A lone tryptophan, the only one in its chain, lies on a strand of the target, a DUF933 domain-containing protein from Hamiltosporidium. The binder is a nanobody of 117 residues, numbered sequentially and not by an antibody scheme. Every structure and binding effect here is a computational prediction, with no experiment behind it.

Target: MVRMGCGVLDLITYFTVGKDEVRSWKIRNKTLLPQAGGVIHTDFEKYFVAAEVFNYKDLHELGSEVEVRKKGKCYTKGKMYVVEDGDIIHFKFNAPKGGGGGKK

Starting nanobody: QVQLQESGGGLVQPGGSLRLSCAASGSISSIYDMGWYRQAPGKQREPVAISLDGGFGFYAEPVKGRFTISRDNAQNKVYLQMNSLKPEDTAVYYCWLKLKGSPSRSWGQGTQVTVSS

The starting design has no reliably modeled position on the target. Each variant adds swaps to the best design so far and is compared with it.

Under L52D, predicted binding to the target is worse. The swap trades a hydrophobic CDR2 side chain for a charged one, but neither version docks convincingly, so contacts cannot explain the loss.

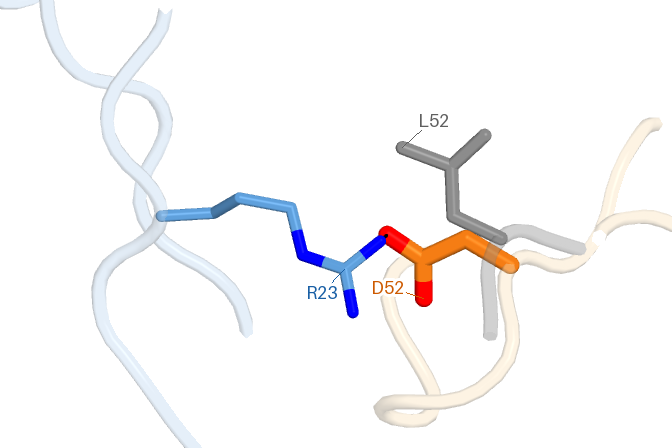
L52D near target R23, with the old binder laid onto the new pose, the old side chain gray, the new one orange and target residues blue. Dashes in these pictures mark polar contacts in a single prediction; the text counts only contacts that most of the models share.

When D33L+F58L is modeled, the complex is destabilized. CDR1 loses a charge and CDR2 an aromatic ring. The pose remains uncertain, and neither swap can be singled out.

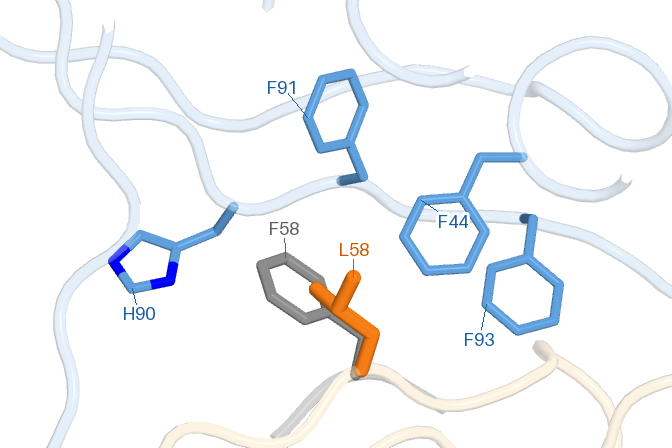
F58L near target F44, F91 and F93, with the old binder laid onto the new pose.

Consequence of F56M: stronger predicted binding. A defined pose emerges, with the CDR2 methionine lying against target T16, V17, E21 and R23. Its flexible chain probably follows this stretch of strand and loop better than a rigid ring does. F56M is carried forward.

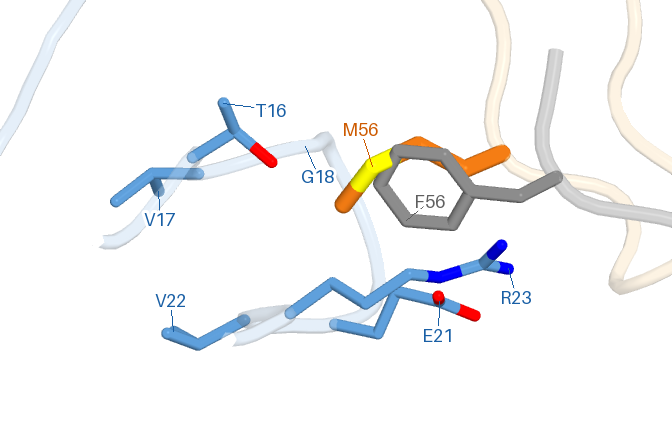
F56M with target T16, V17, G18, E21, V22 and R23.

The L52Y+M56F+F58H variant is expected to bind far more weakly than the best design so far. Besides undoing the methionine, it replaces L52, which rests on target W25 and I40, and F58, which meets T16, I40 and F44. With so much of CDR2's nonpolar face altered at once, the pose dissolves.

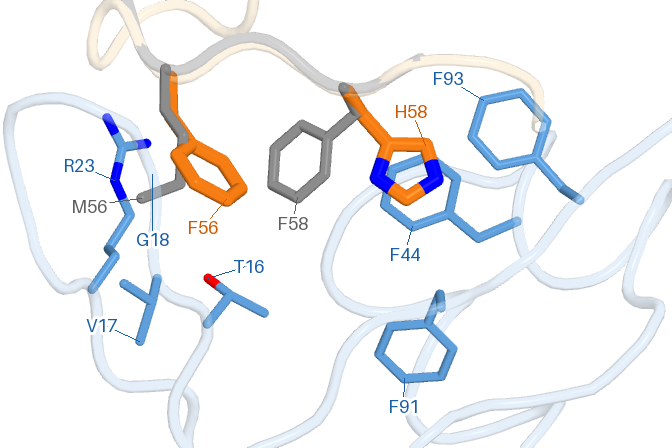
M56F and F58H laid onto the earlier pose, near target T16, R23, F44 and F93.

Carrying I50S+R105I, the modeled complex appears far less stable and has no dependable pose. Before the swaps, I50 in CDR2 leans on target H41 and F44, and R105 in CDR3 forms a salt bridge with D43. Serine offers little nonpolar surface and isoleucine no charge, so either could be responsible.

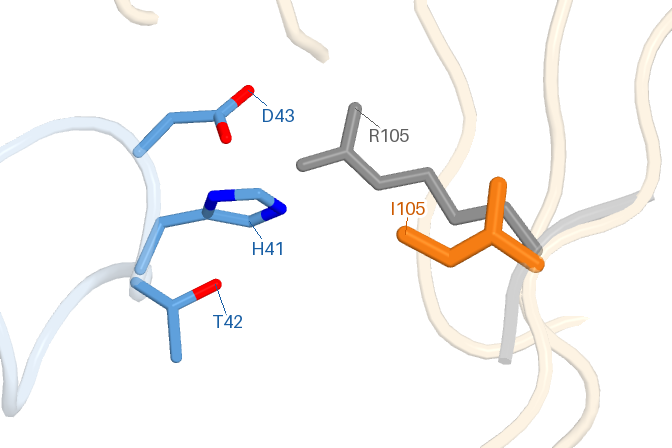
R105I laid onto the earlier pose, near target H41, T42 and D43.

The R105N swap spares predicted affinity. The bridge to D43 goes, and asparagine finds no lasting partner, but the pose shifts and the backbone of binder R45 gains a hydrogen bond to target Y47. The bridge thus seems dispensable. With no clear gain, R105 stays.

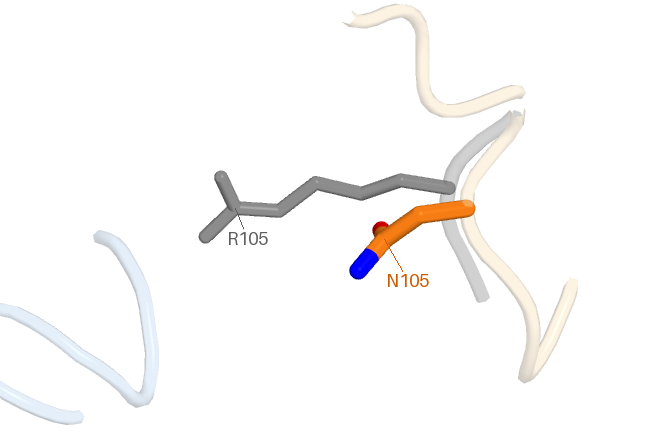
R105N with the old binder laid onto the new pose and no target residue close enough to draw.

Under R105P, computed binding is worse, and the pose becomes uncertain. Since asparagine gives up the same salt bridge harmlessly, the likelier cause is proline's constraint on the CDR3 backbone.

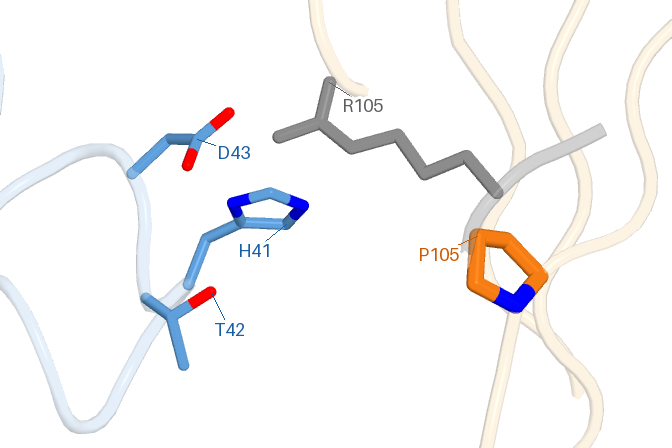
R105P near target H41, T42 and D43.

When F58Y is modeled, the complex is greatly destabilized and no longer docks reliably. The phenylalanine sits against target T16, I40 and F44. Tyrosine adds only a hydroxyl, which may be stranded without a hydrogen-bond partner in these largely nonpolar surroundings.

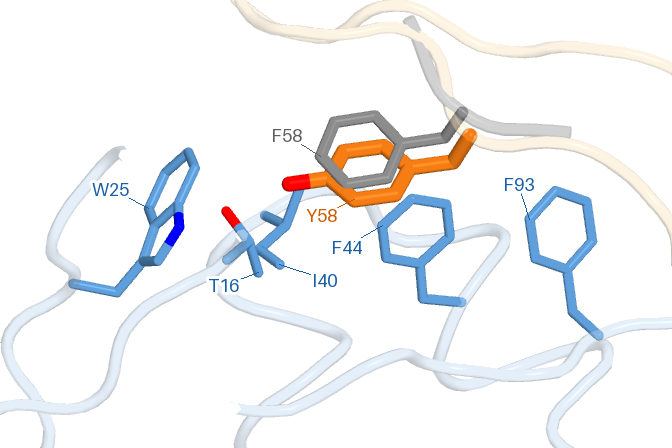
F58Y laid onto the earlier pose, among target T16, W25, I40, F44 and F93.

Consequence of I50P: much weaker predicted binding, with no settled pose. Proline removes the branched side chain that covers target H41 and F44, and it may also distort the binder's backbone.

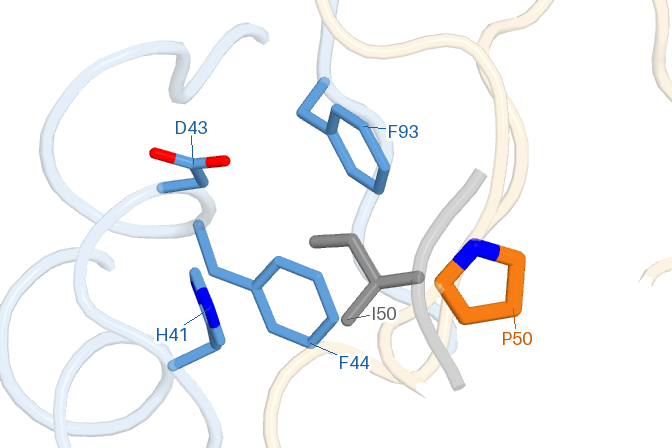
I50P laid onto the earlier pose, near target H41, D43, F44 and F93.

The Y32R+Y59P variant is expected to bind more strongly than the best design so far. Position 32 in CDR1 has no persistent contact before or after, and position 59 in CDR2 only grazes target F93 either way. Elsewhere, binder I50, F58 and E61 all settle against F93, while F58 leaves I40. The benefit may therefore come indirectly from reseating the binder. Both swaps are kept.

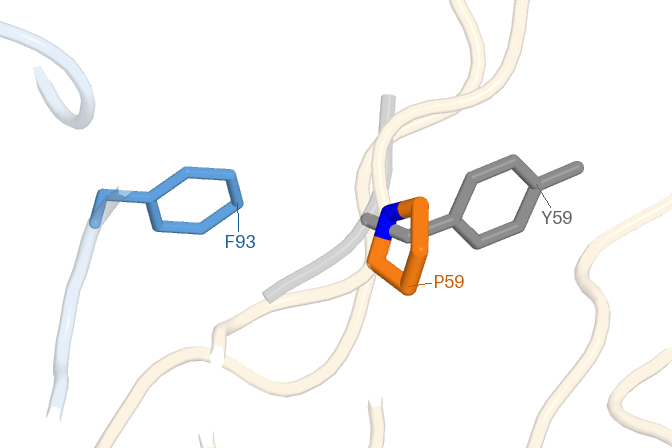
Y59P beside target F93.

Carrying L52M+F58W+S104E, the modeled complex appears less stable. Methionine at 52 keeps target I40 but loses W25, while tryptophan at 58 adds T16 to its hold on F44 and F93. Position 104 in CDR3 has no regular partner as serine or glutamate.

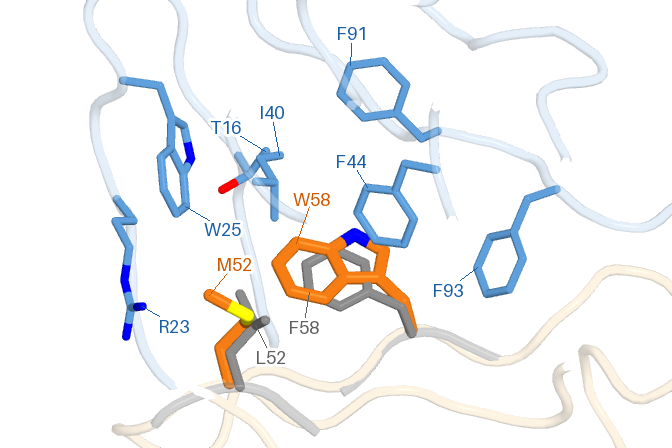
F58W and L52M with target T16, W25, I40, F44 and F93.

The L52M+F58W pair alone compromises predicted affinity, so S104E is not needed for a loss. M52 touches target I40 and H41, W58 meets T16, I40 and F44 but not F93, and binder D33 gains a hydrogen bond to H41. Both methionine variants give up W25, suggesting that branched leucine fits there better, though L52M is not tested alone.

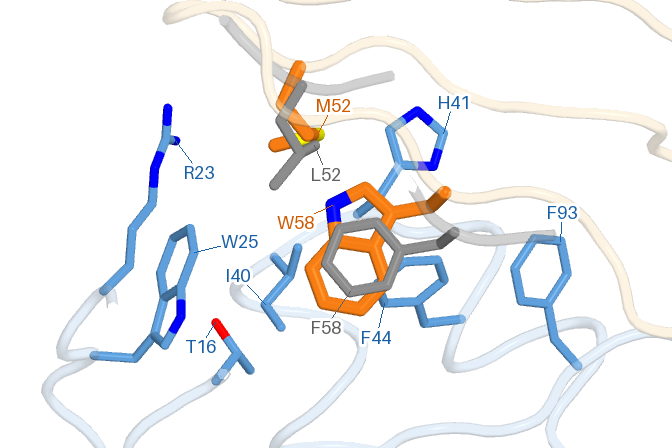
F58W and L52M with target T16, W25, I40, H41, F44 and F93.

Under G57A+F58W+W96N, predicted binding is far better. With L52 in place, W58 spans target T16, I40, F44 and F93, where phenylalanine reaches F44 and F93. Position 57 in CDR2 remains without a stable contact, and position 96 in CDR3 gives up its packing against H41. Binder R32 now hydrogen-bonds to the backbone of V39 and I40, and M56 gains V22, while E61 loses its packing on F93 and R105 its salt bridge. The broader ring plausibly fills the nonpolar patch more fully, but no swap can be credited alone. All three are carried forward.

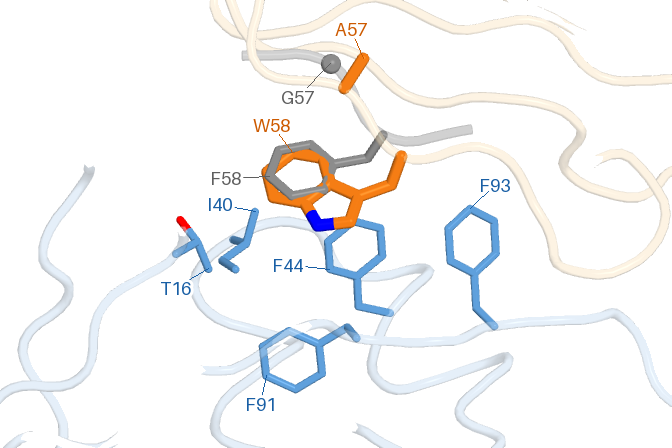
F58W and G57A with target T16, I40, F44, F91 and F93.

When M56K is modeled, the complex is greatly destabilized. Methionine by now lies along target T16, V17, G18, E21, V22 and R23. Lysine gains a hydrogen bond to the V17 backbone but packs against only V17 and G18. That bond probably cannot repay the lost packing and the cost of placing a charge near R23.

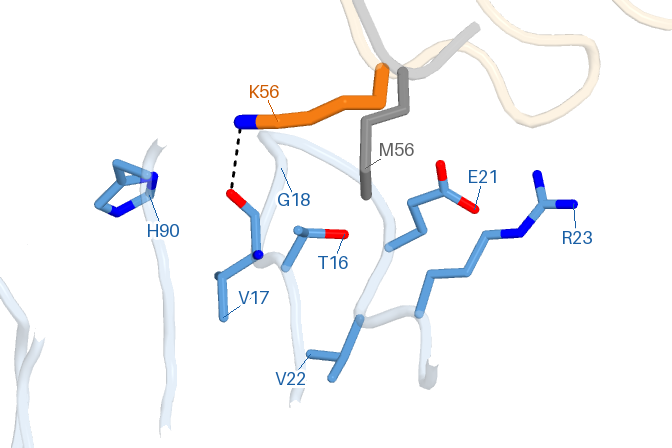
M56K with target T16, V17, G18, E21, V22 and R23.

Consequence of R32M+I50V+P59I: much weaker predicted binding, and a pose that can no longer be trusted. Methionine cannot replace arginine's hydrogen bonds to the V39 and I40 backbone, and valine has less reach toward H41, F44 and F93. P59 only brushes F93 but may help shape CDR2. Their shares of the loss cannot be separated.

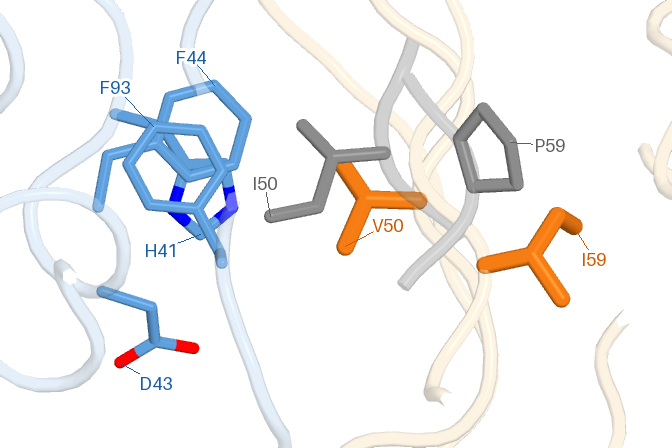
I50V and P59I near target H41, D43, F44 and F93.

The D33S variant is expected to bind about as well as the best design so far. The smaller CDR1 side chain retreats to the edge of target H41. Binder R105 exchanges its hydrogen bond to H41 for one to T42 and a salt bridge with D43, while R32 comes near the like-charged target R23. These changes may offset one another, and D33 stays.

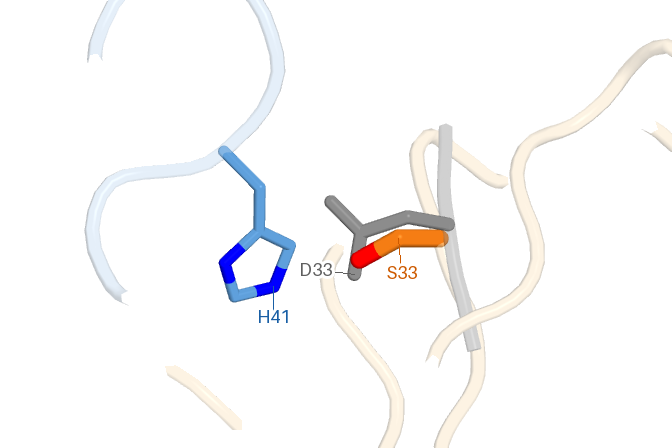
D33S beside target H41.

Carrying R32N+I50L, the modeled complex appears less stable. Leucine preserves isoleucine's contacts with target H41, F44 and F93, whereas the shorter asparagine loses the bonds to the V39 and I40 backbone. That points toward position 32, although a poorer leucine fit cannot be excluded.

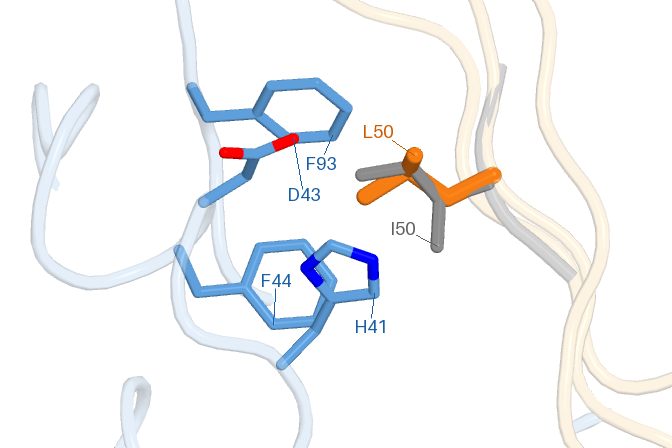
I50L with target H41, D43, F44 and F93.

The best design overall combines Y32R+F56M+G57A+F58W+Y59P+W96N. It has a well-defined modeled interface and is predicted to bind far better than the start.

Final nanobody: QVQLQESGGGLVQPGGSLRLSCAASGSISSIRDMGWYRQAPGKQREPVAISLDGGMAWPAEPVKGRFTISRDNAQNKVYLQMNSLKPEDTAVYYCNLKLKGSPSRSWGQGTQVTVSS

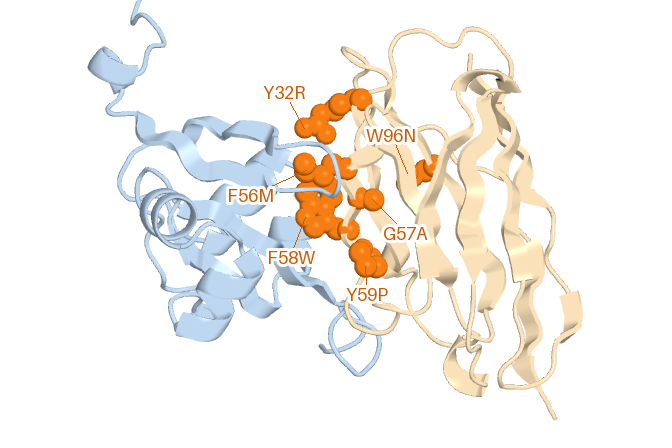
The final complex, with the target pale blue, the binder pale orange and side chains that differ from the start as orange spheres.

The predictions favor a binder that covers target I40, F44 and F93 with nonpolar side chains from CDR2. Position 58 suits phenylalanine or, alongside A57 and N96, tryptophan. Position 50 suits isoleucine against H41, F44 and F93, and position 52 leucine against W25 and I40. Position 56 favors flexible, uncharged methionine along the stretch from T16 to R23.

At the rim, the models favor arginine at 32, a long donor that reaches the backbone of V39 and I40. The framework contributes too, though these positions are untested: binder Y37 hydrogen-bonds to target D43, P47 rests on Y47 and F93, and A60 through P62 run along K92 to N94, with a backbone hydrogen bond between E61 and F93. Position 33 tolerates serine, and the salt bridge from 105 appears optional.

The swaps to avoid, by these predictions, are tyrosine at 58, lysine at 56, aspartate at 52 and proline at 50 or 105, as is any trade of broad packing for an isolated polar contact.